Mutations in a minibinder designed against a hemerythrin-like domain-containing protein

The target was a bacterial hemerythrin-like domain-containing protein.

Target sequence: MSSRLPDITTQYEWRDCYSVGNAIIDQQHKKMLLLCAESEKCLESAGPESCEKFHDLLNEMAVCAREHFAKEEELLLARHYPMLAEHAEEHERFQTALVDFLFSAVHGELDKTGVFRFLSEWWIHHILVSDLDCKPYLIESSALTEYSSTSDCT

Starting binder sequence: SSEEEERELGMMLRIVIRGLKIIPDPRFQRILLRRAAKNPKMKEVLKKWYEENPDLDPEVRKILEEVLQ

In silico complex, binder last:
């Protein structure tokens, strides 16, 4: 168990050790972490404006995530990543879940905390674990000359 | 209430229209329209929308035809 939980906003701040060595993918990952941080701020209040903002952030995440998944899959396809189908299925399952949240929110019974926990855990896992398997196929040539041994994020 | 249902249907339609407009990606569009069509009243709304808008993007019309069967 962590001895101290980080501040809400600092949990999603970009760290250099999150990099997969591809500037476009890294920028998209930064955007997704920012959306997670913004959605967490909506958990502190329960008014109609807070719910509407949370829903707007889910909409933005759905769009940005599709753009990111499309770019990532394009690169992996071009580089002949052998597990591309399985990776794309992970993307599709997340996108399906996110769309389900959008429609469920229409009925006014939104578990914002549960949705936020799912989103944040998914993105952290995607950036730090799933893309680790893909990294040799995502890393761009200019990043290879700057690559040293692994660096851990602490 | 009937008024609450109409408001909810309107909100769902806005999700669909916004999503279709922003990203012309058939995989995303299929996910979006399949989810919307799970609601029977929304499926009726989508069917009317399809009939009233013959100039929709051919890929979107193809997906609607699949979903509305």
């Amino acid at each position: 168990m962590s001895s101290r939980l980080p501040d809400i906003t600092t949990q999603y701040e970009w760290r250099d050790c999150y990099s997969v060595g591809n500037a476009i993918i890294d920028q998209q990952h930064k955007k997704m972490l920012l959306l997670c941080a913004e959605s967490e701020k909506c958990l502190e209040s329960a008014g109609p404006e807070s719910c509407e903002k949370f829903h707007d952030l889910l909409n933005e995440m759905a769009v940005c995530a599709r753009e990111h998944f499309a770019k990532e899959e394009e690169l992996l396809l071009a580089r002949h990543y052998p597990m591309l189908a399985e990776h794309a299925e992970e993307h599709e399952r997340f996108q399906t879940a996110l769309v389900d949240f959008l429609f469920s929110a229409v009925h006014g019974e939104l578990d914002k905390t549960g949705v936020f926990r799912f989103l944040s855990e998914w993105w952290i896992h995607h950036i730090l674990v799933s893309d680790l398997d893909c990294k040799p196929y995502l890393i761009e040539s200019s990043a290879l000359t700057e690559y040293s041994s692994t660096s851990d994020c602490t | 209430s009937s008024e609450e249902e109409e408001r909810e249907l309107g909100m769902m339609l806005r999700i669909v229209i916004r999503g279709l407009k922003i990203i012309p990606d058939p995989r995303f569009q299929r996910i979006l329209l399949r989810r919307a069509a799970k609601n029977p009243k929304m499926k009726e709304v989508l069917k009317k929308w399809y009939e009233e808008n013959p100039d929709l993007d051919p890929e979107v019309r193809k997906i609607l035809e699949e979903v509305l069967q």

All structures and effects reported here were computed from predictions of the interface, and none was measured.

Round 1 introduced p.Glu8Thr + p.Ile15Phe into the binder's first helix. Glu8 had touched target Val106 and hydrogen-bonded to His107, while Ile15 lay against target Leu102 and Phe103. The change seemed to hurt predicted binding, and the starting sequence remained the parent. Thr8 kept only Val106, whereas Phe15 added target Asn59 and Ala62. The lost hydrogen bond or the bulkier ring may have been responsible.

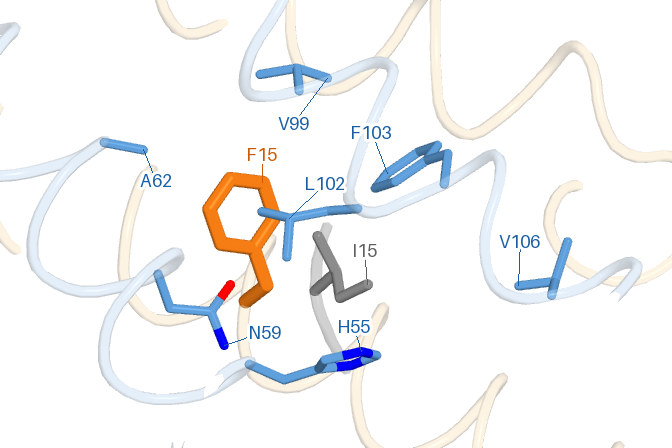
Close-up of p.Ile15Phe near target Asn59, Ala62, Leu102 and Phe103, with the old side chain gray, the new one orange and target residues blue. In every panel, a dashed line is a polar contact in that particular model; the text goes by what most predictions agree on, which may be fewer bonds.

Round 2 tested p.Gln29Ser in the second helix, where Gln29 had no steady target contact. Predicted binding moved upward, and the variant became the parent sequence. Ser29 made no steady contact either. Elsewhere, binder Arg27 moved away from the like-charged target Arg66 and onto Glu92, and binder Ile22 replaced Ile23 against Arg66. The benefit was probably indirect, perhaps through reduced repulsion.

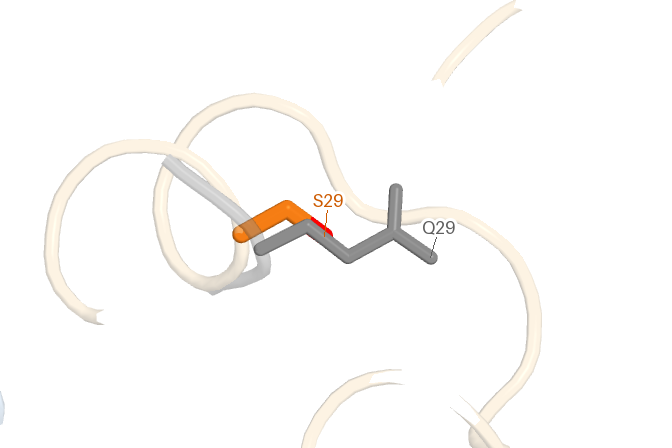
Close-up of p.Gln29Ser, with no target residue near enough to be drawn.

Round 3 combined p.Ile15Val + p.Ala36Gly. Ile15 now touched target His55, Leu102 and Phe103, and Ala36, in the second helix, touched Phe103. The modelled variant probably bound about as tightly as the parent sequence, which was retained. Val15 reached only Phe103 and Gly36 merely grazed it, but binder Val16 moved against the same ring, possibly compensating for the smaller side chains.

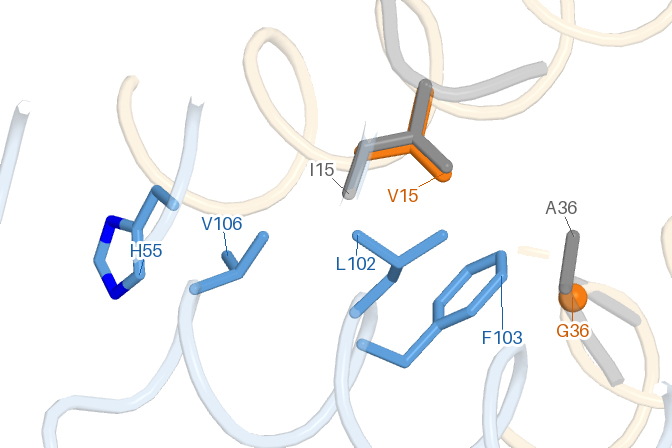
Close-up of p.Ile15Val + p.Ala36Gly with target His55, Leu102, Phe103 and Val106.

Round 4 placed p.Ile15Tyr alone at the site facing target His55, Leu102 and Phe103. Put simply, the binder was predicted to stick far less tightly, and the mutation was discarded. Tyr15 only brushed His55 and lost the other partners. With the phenylalanine and valine variants, this suggested that the site suited an aliphatic side chain better than an aromatic ring, particularly one carrying a polar hydroxyl.

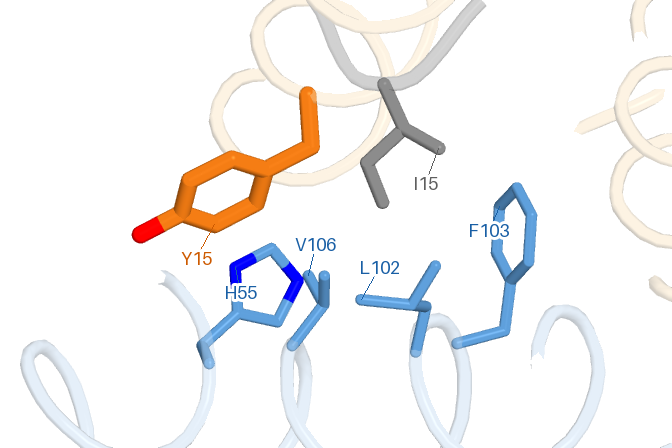
Close-up of p.Ile15Tyr with target His55, Leu102, Phe103 and Val106.

Round 5 tested p.Arg27Leu in the second helix. Arg27 had formed a salt bridge with target Glu73, rested against Glu92 and hydrogen-bonded to Gln95. For predicted binding, the mutation was harmful, and it was not kept. Leu27 made only marginal contact with Glu92, presumably because a short hydrocarbon side chain offered neither charge nor hydrogen bonds to this acidic patch.

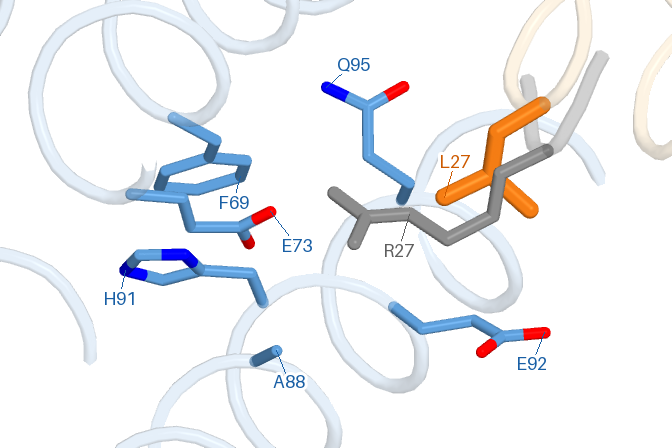
Close-up of p.Arg27Leu near target Glu73, Glu92 and Gln95.

Round 6 introduced p.Leu32Lys at a second-helix position that lay against target Phe103. Relative to the parent sequence, predicted binding was far weaker, and Leu32 was retained. The variant could not be placed on the target with confidence, so its contacts were unknown. A charged amine was probably costly to bury against an aromatic surface.

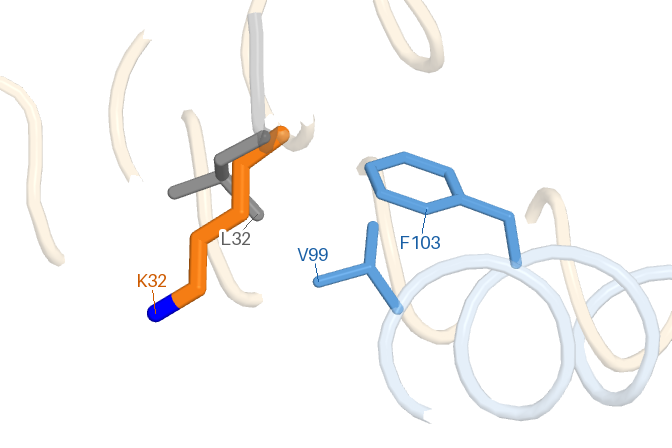
Close-up of p.Leu32Lys, laid onto the parent's pose, with target Val99 and Phe103.

Round 7 tested p.Arg18Gly in the first helix, where Arg18 had touched target Asn59. The change seemed to do essentially nothing to predicted binding and was not adopted. Gly18 came only into glancing contact with target Val63, which suggested that the Asn59 contact had contributed little.

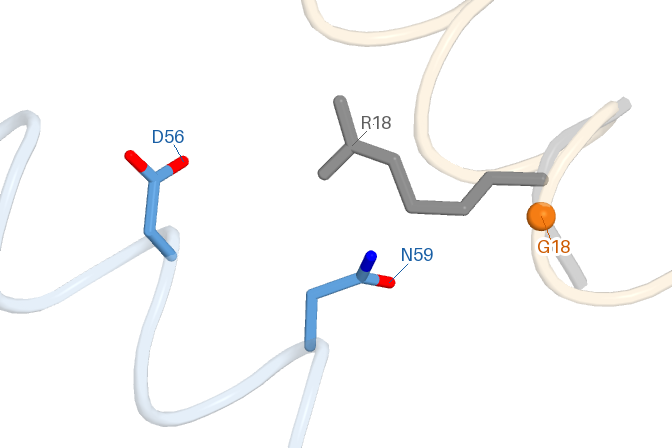
Close-up of p.Arg18Gly with target Asp56 and Asn59.

Round 8 applied p.Met11Glu to a first-helix residue resting on target Val106. Predicted binding moved in neither direction, and the parent sequence stood. Glu11 still touched Val106, although binder Ile15 lost target His55. The hydrocarbon part of glutamate may have preserved the contact while its charge stayed in solvent.

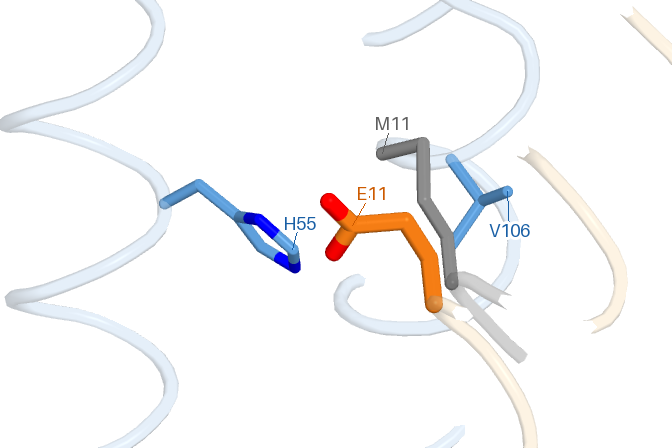
Close-up of p.Met11Glu with target His55 and Val106.

Round 9 tested p.Glu8Gly, removing the side chain that touched target Val106 and hydrogen-bonded to His107. The modelled binder probably held the target about as tightly as before, and the parent sequence was unchanged. Gly8 scarcely reached Val106 and made no hydrogen bond. That bond therefore appeared dispensable, making Phe15 the likelier, though unproven, cause of the loss in round 1.

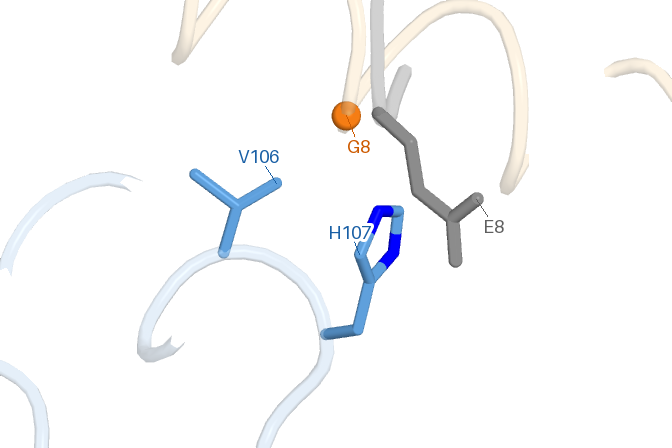
Close-up of p.Glu8Gly with target Val106 and His107.

Round 10 introduced p.Arg27Tyr, replacing the partner of target Glu73, Glu92 and Gln95. In plain terms, the binder was expected to stick less tightly, and the mutation was dropped. Tyr27 lay against target Arg66 instead. Binder Ile23 gained contacts, but Ile15 lost target His55 and Leu102, and Glu8 lost its hydrogen bond. As with leucine, the missing positive charge was a likely cause.

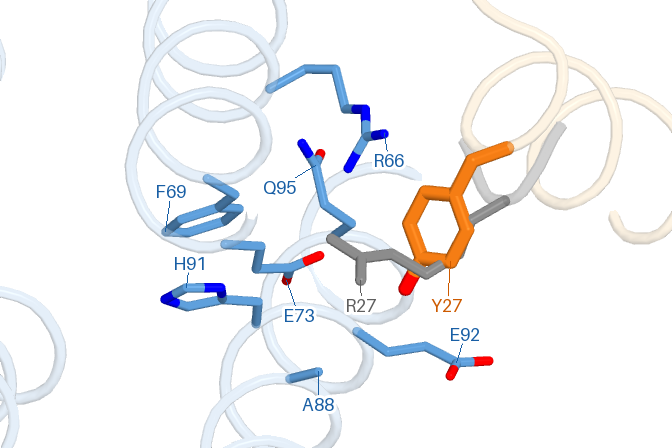
Close-up of p.Arg27Tyr near target Arg66, Glu73, Glu92 and Gln95.

Round 11 combined p.Arg14Glu + p.Glu59Gln, in the binder's first and fourth helices. Neither original residue had steadily touched the target. For predicted binding, the pair was beneficial, and both mutations entered the parent sequence. The new residues also lacked steady contacts, so the interface did not explain the gain, and neither mutation could be credited alone.

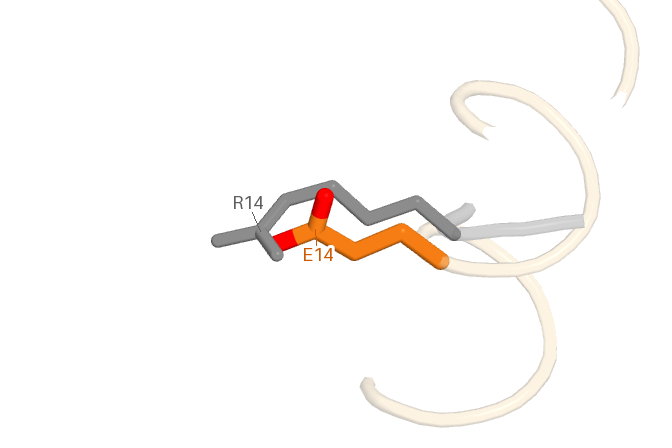
Close-up of p.Arg14Glu, with no target residue near enough to be drawn.

Round 12 tested p.Leu20Phe + p.Phe28Ile. Leu20, in the first helix, had no steady target contact, whereas Phe28, in the second, lay against target Arg66, Gln95 and Val99. Compared with the parent sequence, predicted binding was much weaker, and the pair was rejected. No reliable bound arrangement emerged. Isoleucine may have failed to fill the space left by the ring, or Phe20 may have disturbed the binder's fold.

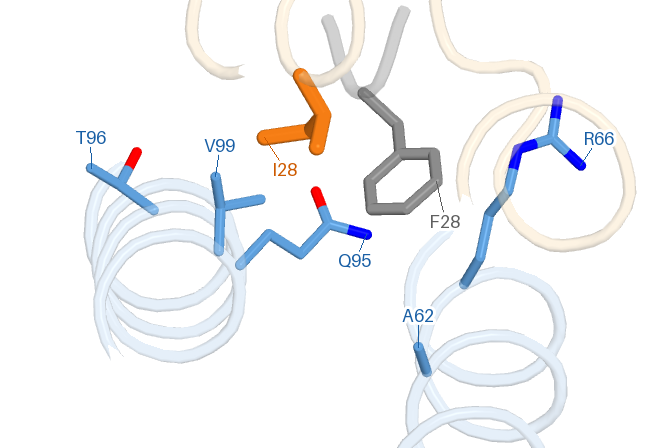
Close-up of p.Phe28Ile near target Ala62, Arg66, Gln95 and Val99.

Round 13 applied p.Arg27Ser to the residue engaging target Glu73, Glu92 and Gln95. The change seemed to hurt predicted binding severely, and Arg27 was kept. Ser27 only grazed target Arg66, and new contacts from binder Ile23 and Ile31 evidently did not compensate. Hydrophobic, aromatic and small polar replacements had all fared worse, consistent with a need for arginine's reach and charge.

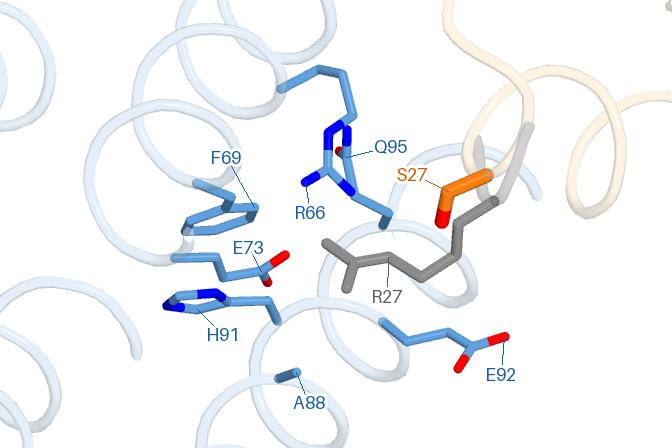
Close-up of p.Arg27Ser near target Arg66, Glu73, Glu92 and Gln95.

Round 14 combined p.Ile31Glu + p.Arg35Ser in the second helix. Ile31 had touched target Gln95, Thr96 and Val99, while Arg35 lay across target Val99 and Phe103 and formed a salt bridge with Asp100. Predicted binding moved sharply downward, and neither mutation was carried forward. The position of the binder was too uncertain to assign contacts. An acid beside Val99 and the loss of the salt bridge could each have contributed.

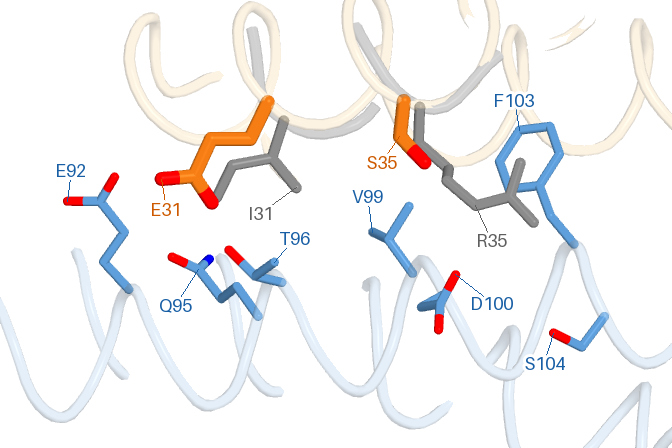
Close-up of p.Ile31Glu + p.Arg35Ser, laid onto the parent's pose, near target Thr96, Val99, Asp100 and Phe103.

Round 15 introduced p.Ile22Arg in the loop between the first two helices, where Ile22 had touched target Val63 and Arg66. The modelled variant probably bound more tightly, and it became the parent sequence. Arg22 itself had no steady contact. However, binder Arg18 gained a salt bridge with target Asp56, the backbone of binder Lys21 hydrogen-bonded to target Arg66, and binder Phe28 reached target Ala62. The loop may have settled differently, allowing nearby residues to fit better.

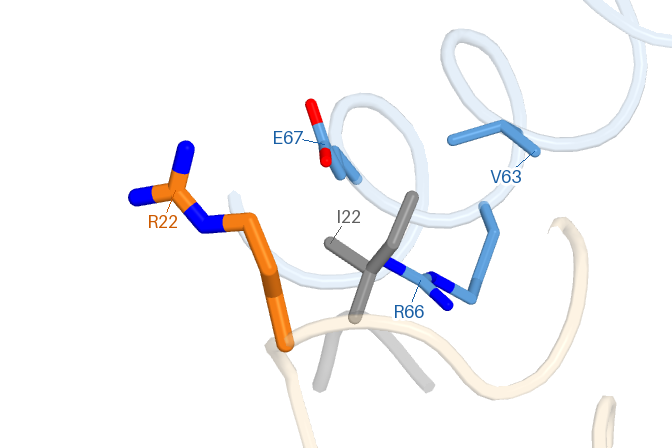
Close-up of p.Ile22Arg with target Val63, Arg66 and Glu67.

Round 16 tested p.Ile31Met at the position facing target Gln95, Thr96 and Val99. Simply put, the binder was predicted to stick much as before, and the parent sequence was retained. Met31 kept the same partners, as might be expected of a flexible hydrophobic replacement. Binder Arg22 gained a salt bridge with target Glu60, while the Arg18 salt bridge and the backbone bonds from binder Gly19 and Lys21 to target Arg66 disappeared, suggesting that these polar contacts were exchangeable.

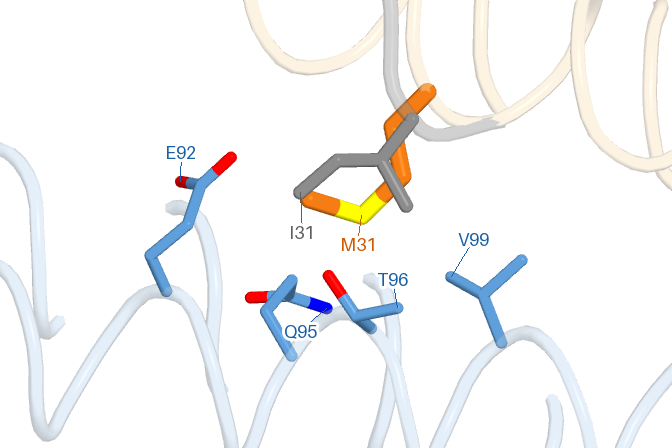
Close-up of p.Ile31Met with target Glu92, Gln95, Thr96 and Val99.

Round 17 combined p.Phe28Tyr + p.Ile31Phe. Phe28 had touched target Ala62, Arg66, Gln95 and Val99, and Ile31 had touched Gln95, Thr96 and Val99. For predicted binding, the pair was very harmful, and it was discarded. Phe31 kept its partners, but Tyr28 lost Ala62 and Val99, and new salt bridges from binder Arg18 and Arg22 to target Glu60 did not rescue the variant. The added hydroxyl, the larger neighbor or both may have crowded a close-fitting site.

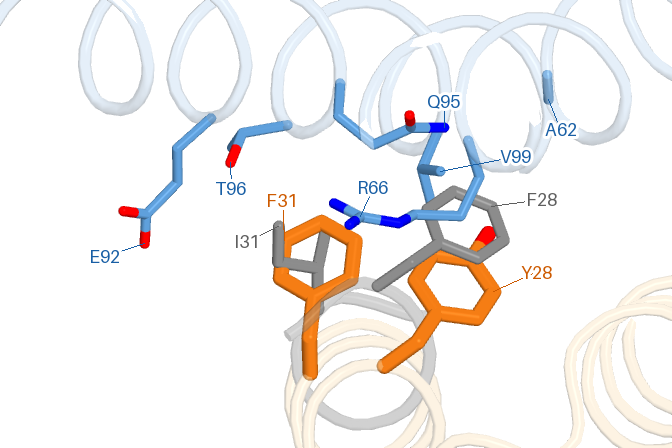
Close-up of p.Phe28Tyr + p.Ile31Phe near target Ala62, Arg66, Gln95, Thr96 and Val99.

The best design was that of round 15, carrying p.Arg14Glu + p.Ile22Arg + p.Gln29Ser + p.Glu59Gln. Its interface was modelled with confidence, and its predicted binding was far better than that of the starting sequence.

Final binder sequence: SSEEEERELGMMLEIVIRGLKRIPDPRFSRILLRRAAKNPKMKEVLKKWYEENPDLDPQVRKILEEVLQ

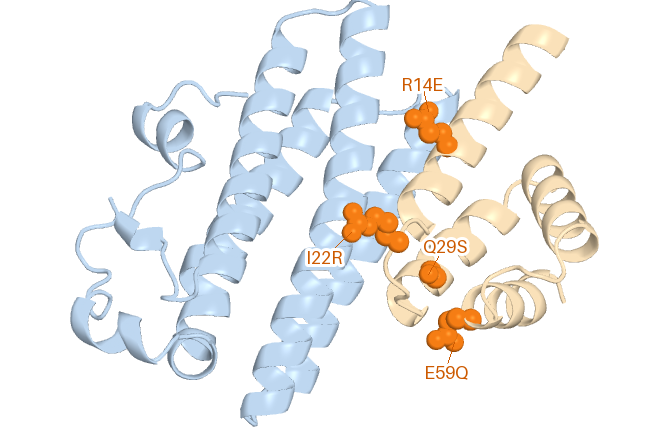
The final complex, with the target pale blue, the binder pale orange and side chains differing from the start shown as orange spheres.

Overall, the predictions favored a hydrophobic binder face over target Val99, Leu102 and Phe103, flanked by arginines paired with target acids. Single mutations gave the clearest support to an aliphatic residue at binder position 15, a nonpolar one at 32 and arginine at 27, opposite target Glu73 and Glu92. Position 31 accepted isoleucine or methionine. Retaining Phe28, and Arg35 opposite target Asp100, also appeared favorable, although these were only changed alongside other residues. Positions 8, 11 and 18 were tolerant, and the gains came from residues that made no steady favorable contact themselves. The predictions argued against aromatic rings at 15, charge at 32 and uncharged residues at 27 and, less certainly, against an acid or added bulk around 28 and 31.